Interviewer: The starting design is a 63-residue minibinder with this sequence: GPKYIYSEENIVLFVWPPGKSEGSREALRRLAAMPQREDPDAVVVIGDTADEALAKARRILHR

Its target is a bacterial UspA domain-containing protein, or possibly one domain of it: MKKVLIAVDDTKGTRKAFDMCTKACLCIEPESISLVYVEKLEGRSLMDDQLLSVSEMKTLKEALEGTEYQEALDKKAQAIVEYYKKLLEDSGLTSVKTIIRRGHPAEEILAAAKEEGSDLIIVGSRGSRMSHLFMGSVSREVANTADIPVMIVK

How does the binder sit?

Designer: Its placement on the target is uncertain, so I can't assign it reliable contacts. All structures and outcomes here are computed predictions, not measurements. Each variant is built on, and compared with, the best design so far, called the template.

Interviewer: Is binding preserved, improved, or reduced following P17I in a binder loop and L31F in its first helix?

Designer: Reduced, in the prediction. The placement stays uncertain, and neither change can be blamed alone.

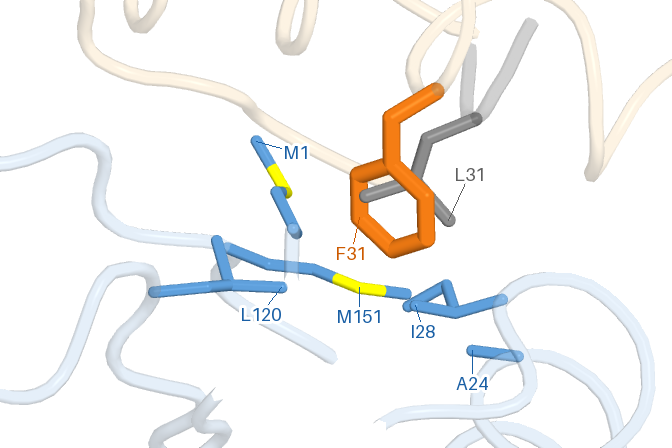
L31F near target M1, A24 and I28, with the old side chain gray, the new one orange and target residues blue. Here and below, any dashes link polar atoms that lie close in one sampled model; the text counts only contacts that most of the models share.

Interviewer: Does L31K, with D51Y in the binder's second helix, make the association less stable?

Designer: Yes, it is predicted to be less stable. There are no dependable contacts to explain why.

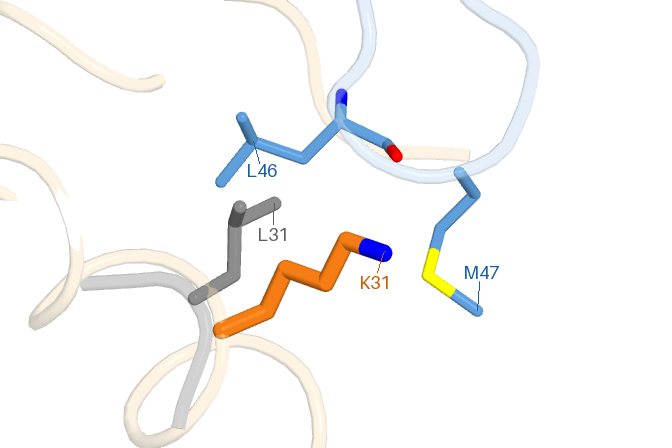
L31K near target L46 and M47, with the old binder laid onto the new pose.

Interviewer: Can you tell me whether L31W alone damages the interface?

Designer: Yes, predicted binding suffers. Tryptophan may be too bulky, but with the placement unresolved, that is a guess.

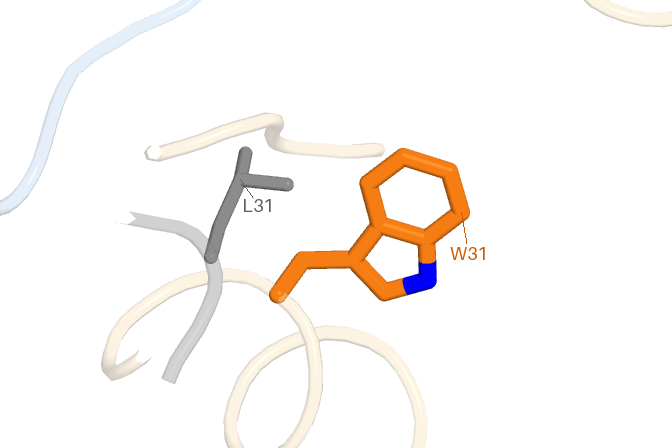
L31W, with the old binder laid onto the new pose and no target residue close enough to draw.

Interviewer: What happens to binding with M34W and R37I, both in the binder's first helix?

Designer: It is predicted to fall. The extra hydrophobic surface brings no settled position on the target.

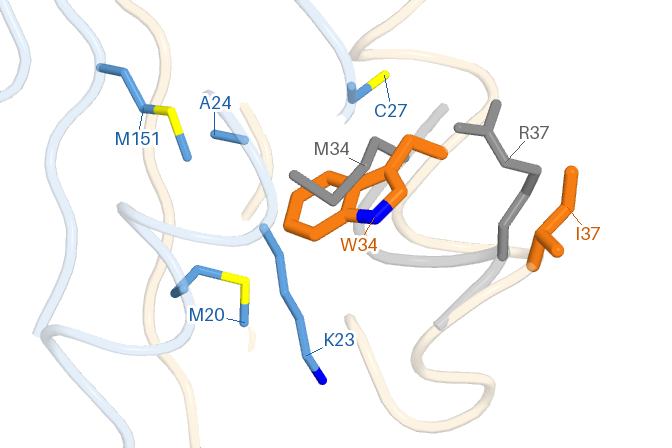
M34W and R37I near target M20, K23, A24 and C27.

Interviewer: Do V12W in the binder's first strand and L54W in its second helix destabilize the association?

Designer: Yes, computed stability drops. The binder's position remains unclear, and so does the cause.

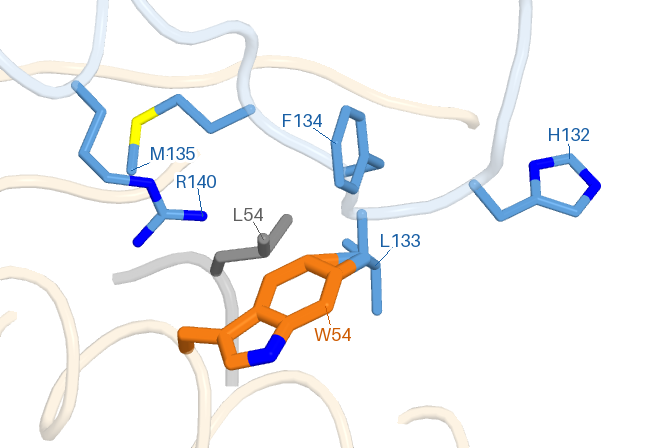
L54W near target L133, M135 and R140.

Interviewer: Does M34S, a small polar replacement, damage the interface?

Designer: Yes, binding is expected to suffer, again without trustworthy contacts to interpret. The starting design remains the template.

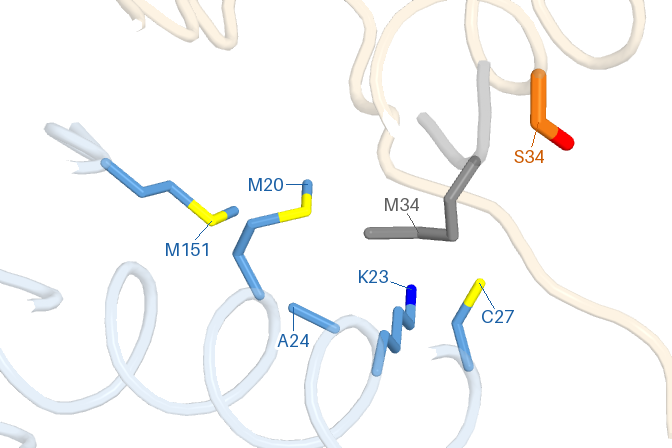
M34S near target M20, K23 and C27.

Interviewer: Is binding preserved, improved, or reduced following K20V, in a binder loop?

Designer: Greatly improved, by prediction, and this becomes the template. The binder now has a defined placement, with V20 against target P149. A compact hydrophobic side chain plausibly suits that proline ring better than a long, charged lysine.

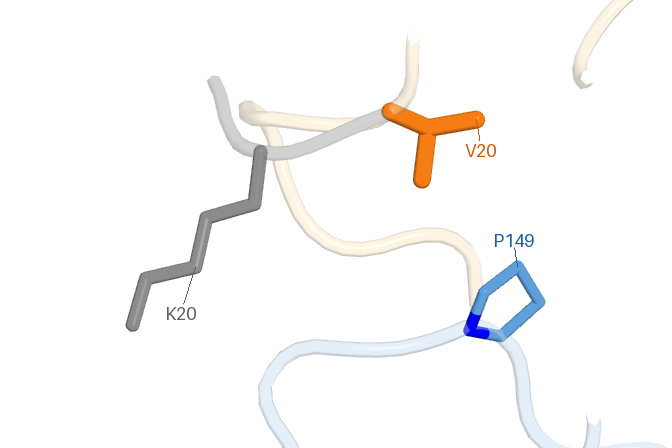
K20V beside target P149, with the old binder laid onto the new pose.

Interviewer: In the binder's first helix, L28 touches target M1 and P149, while its terminal R63 hydrogen-bonds to the backbone of target S131. Do L28V and R63Q make the association less stable?

Designer: No, it is modelled as far more stable, and both changes carry forward. V28 keeps only target P149, and Q63 rests against target H132. Binder P17 gains target A146 and binder A27 gains target M1, while binder W16 loses target P149. The smaller valine may let the helix settle closer, but the two changes' contributions can't be separated.

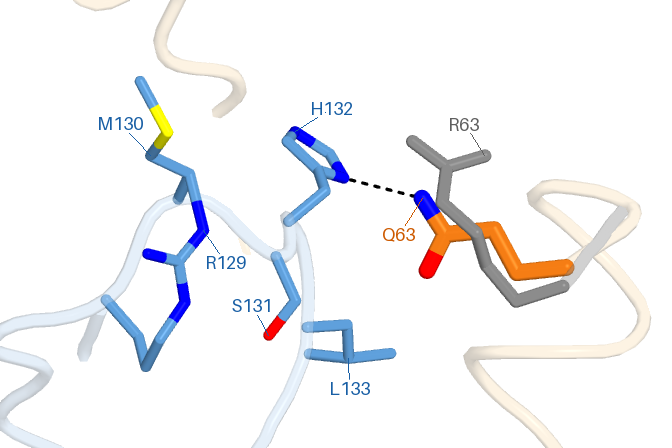
R63Q near target S131, H132 and L133.

Interviewer: The binder's loop residue P17 lies against target A146, D147 and I148. Would P17Y damage the interface?

Designer: Yes, predicted binding suffers badly. Tyrosine retains only target D147, and binder E38 loses target K23. Proline's compact, rigid ring probably shapes the binder's loop to fit the target's.

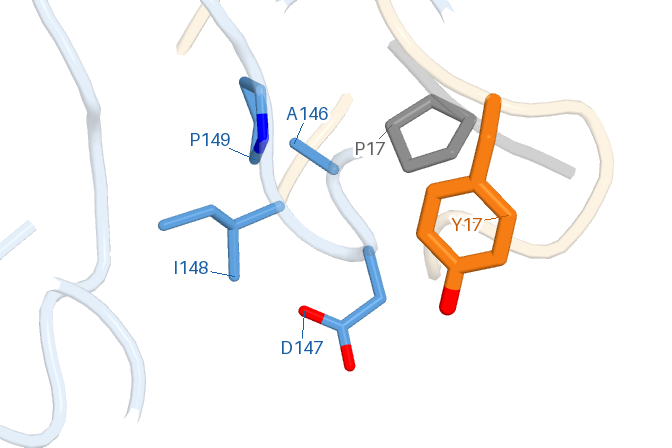
P17Y near target A146, D147 and I148.

Interviewer: F14, in the binder's strand, contacts target M151. How does binding fare following F14Y?

Designer: It is sharply reduced in the prediction, and the binder can no longer be placed reliably. Tyrosine adds only a hydroxyl, which may be costly to bury in hydrophobic surroundings.

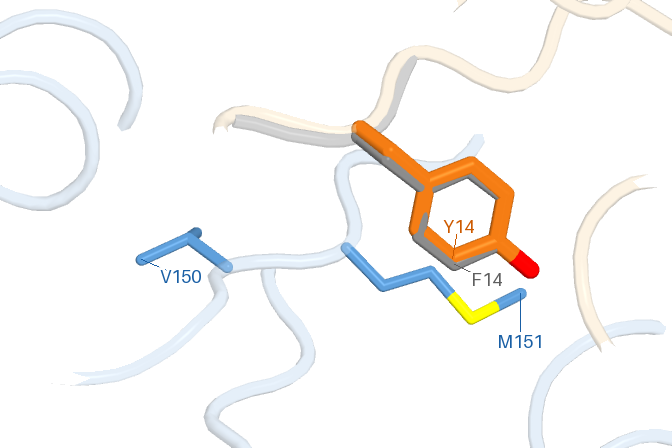
F14Y near target V150 and M151.

Interviewer: Its neighbor L13 shares a backbone hydrogen bond with target I152. Does L13V make the association less stable?

Designer: Yes, far less stable, as modelled. V13 keeps that bond and adds side-chain contact with target I152, but binder R58 loses its hydrogen bond to the backbone of target L133. The shorter, branched side chain may disturb how the second helix sits.

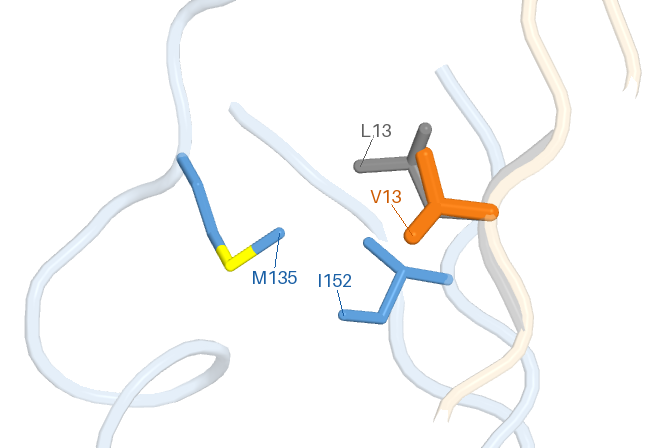
L13V near target M135 and I152.

Interviewer: P35, in the binder's first helix, touches target M20. Can you tell me whether P35L damages the interface?

Designer: No, it is predicted to benefit binding, and it joins the template. L35 reaches target M20, K23, A24 and M151, although binder L31 loses target C27 and binder M34 loses target M20 and K23. Leucine probably fills this largely hydrophobic patch better, and it is generally more comfortable in a helix than proline.

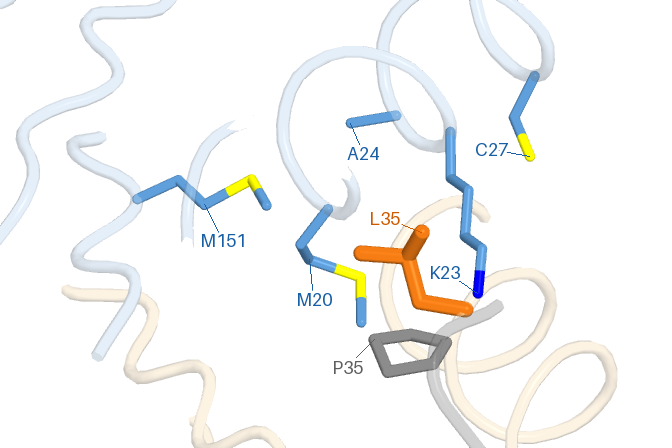
P35L near target M20, K23, A24 and M151.

Interviewer: Binder L31 nestles against target M1, A24 and I28, and binder D51 forms a salt bridge with target R140. Is binding preserved, improved, or reduced following L31M and D51Q?

Designer: Preserved, by prediction, so the template stays. M31 adds target C27 and L120, while Q51 trades the bridge for a hydrogen bond to target N144. Binder M34 gains target K23, but binder L35 loses target A24 and M151. The gains and losses may cancel.

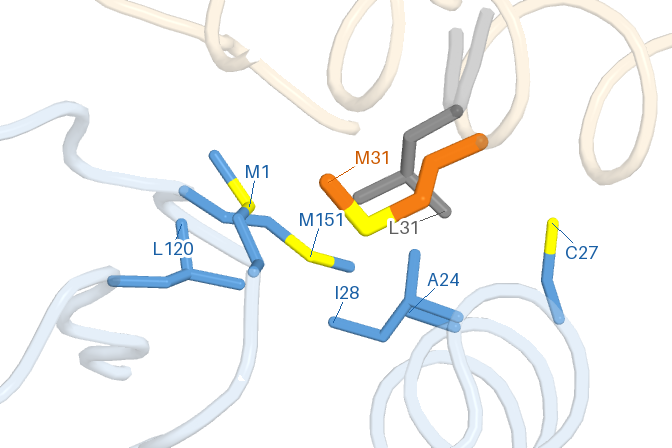
L31M near target M1, A24, C27, I28 and L120.

Interviewer: Returning to the strand, with its backbone bond to target I152 and contact with target M151, do L13W and F14M destabilize the association?

Designer: Yes, computed stability falls. W13 keeps the bond and touches target M135, I152 and K154, while M14 still meets target M151. Those contacts don't explain the loss. Crowding by tryptophan or removal of the phenyl ring could each contribute.

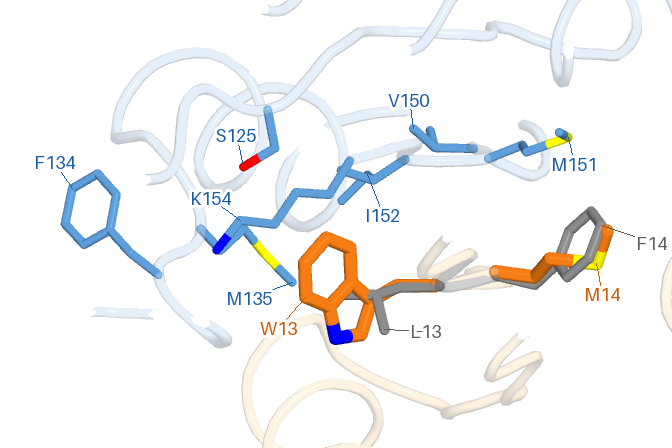
L13W and F14M near target M135, M151, I152 and K154.

Interviewer: Binder I5, in a loop, has no consistent target partner, and binder M34 touches target C27. Would I5T with M34Y damage the interface?

Designer: No, binding is expected to hold, and neither change is kept. T5 likewise finds no lasting partner, Y34 meets target K23 and C27, and binder L31 regains target C27. These added contacts apparently contribute little.

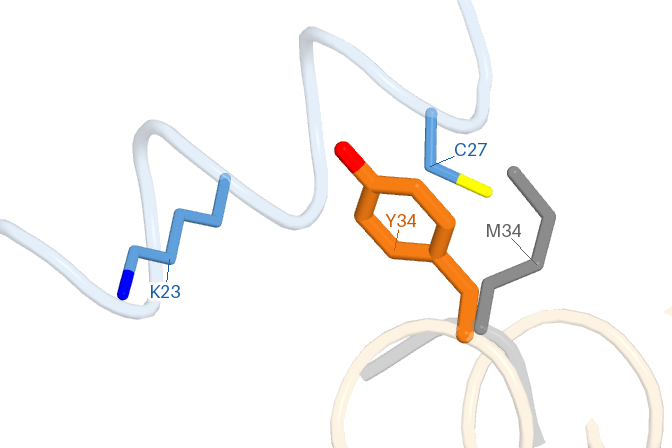
M34Y beside target K23 and C27.

Interviewer: D51K reverses the binder's charge at the salt bridge with target R140. What happens to binding?

Designer: It is preserved in the prediction, leaving the template unchanged. K51 makes no persistent contact with the target. The bridge seems dispensable, perhaps because water competes for these charges and lysine can turn away.

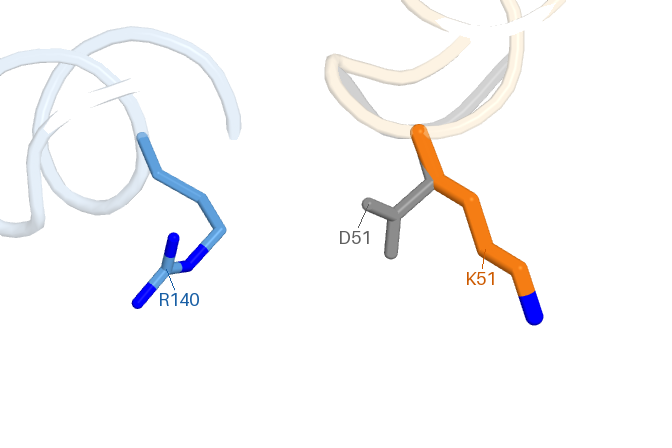
D51K near target R140.

Interviewer: Binder L35 covers target M20, K23, A24 and M151. Does L35F make the association less stable?

Designer: No, modelled stability is about the same, and leucine stays. F35 keeps those partners except K23. Binder L31 gains target C27, while binder V12 loses target M20. The patch seems to accept either sizeable hydrophobic side chain.

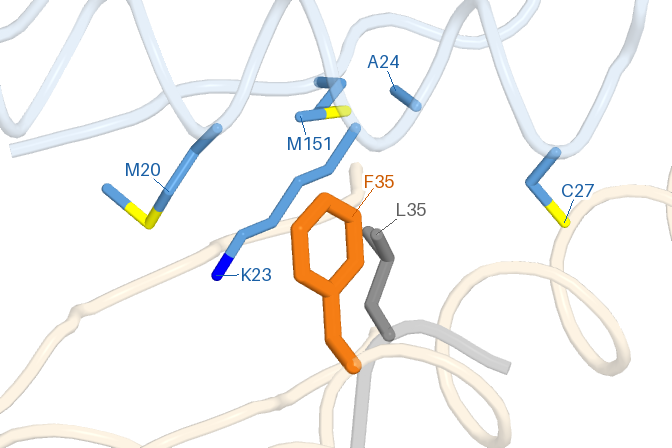
L35F near target M20, K23, A24 and M151.

Interviewer: With L35 in the template, binder F14 still contacts target M151. Does F14Y damage the interface in this setting?

Designer: Yes, predicted binding again suffers greatly. This time the binder has a defined position and Y14 touches target M151, so the contacts offer no explanation. A poorly accommodated hydroxyl would fit both results.

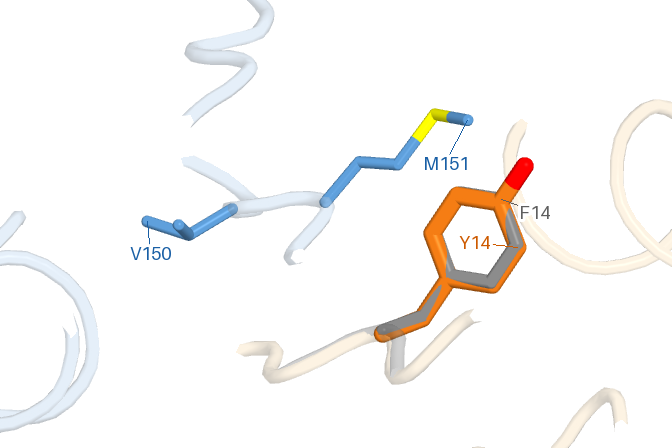
F14Y beside target V150 and M151.

Interviewer: V12, in the binder's strand, lies against target M20 and M151. Is binding preserved, improved, or reduced following V12Y?

Designer: Preserved, as computed, and valine stays. Y12 keeps both partners and adds target V153, but binder L31 loses target A24 and binder L35 loses target M20 and M151. The ring may simply take over space that the helix was using.

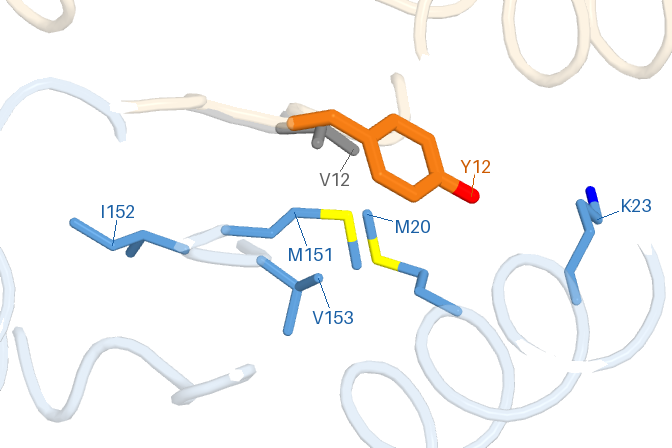
V12Y near target M20, M151 and V153.

Interviewer: Which design ranks best overall?

Designer: The one carrying K20V, L28V, P35L and R63Q. It has a confidently predicted interface and ranks far above the start. Its sequence is: GPKYIYSEENIVLFVWPPGVSEGSREAVRRLAAMLQREDPDAVVVIGDTADEALAKARRILHQ

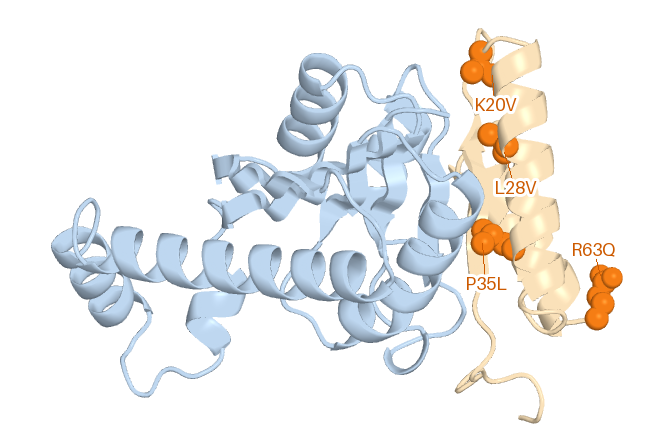
The whole final complex, with the target pale blue, the binder pale orange and the side chains that differ from the start as orange spheres.

Interviewer: What does this target want from a binder?

Designer: The predictions favor a paired strand with hydrophobic contacts on either side. Binder I11, L13 and V15 form backbone hydrogen bonds with target K154, I152 and V150, respectively. Leucine is preferred at binder position 13 and phenylalanine at 14, while 12 accepts valine or tyrosine.

Against the target loop from D147 to P149, they favor compact, nonpolar binder residues: P17, V20 and V28, though the evidence for V28 comes paired with Q63. The target patch around M20, A24, I28 and M151 takes binder L31 and either leucine or phenylalanine at 35.

On the other side, binder A50, L54, R58 and L61 cover the target's L133 and M135 region, with R58 bonding to the backbone, although no variant isolates their importance. The salt bridge from binder D51 appears optional.

The predictions argue against lysine at binder position 20, proline at 35, tyrosine at 14 or 17, and valine at 13. They favor fit over bulk, since larger side chains often reach more of the target without improving predicted binding.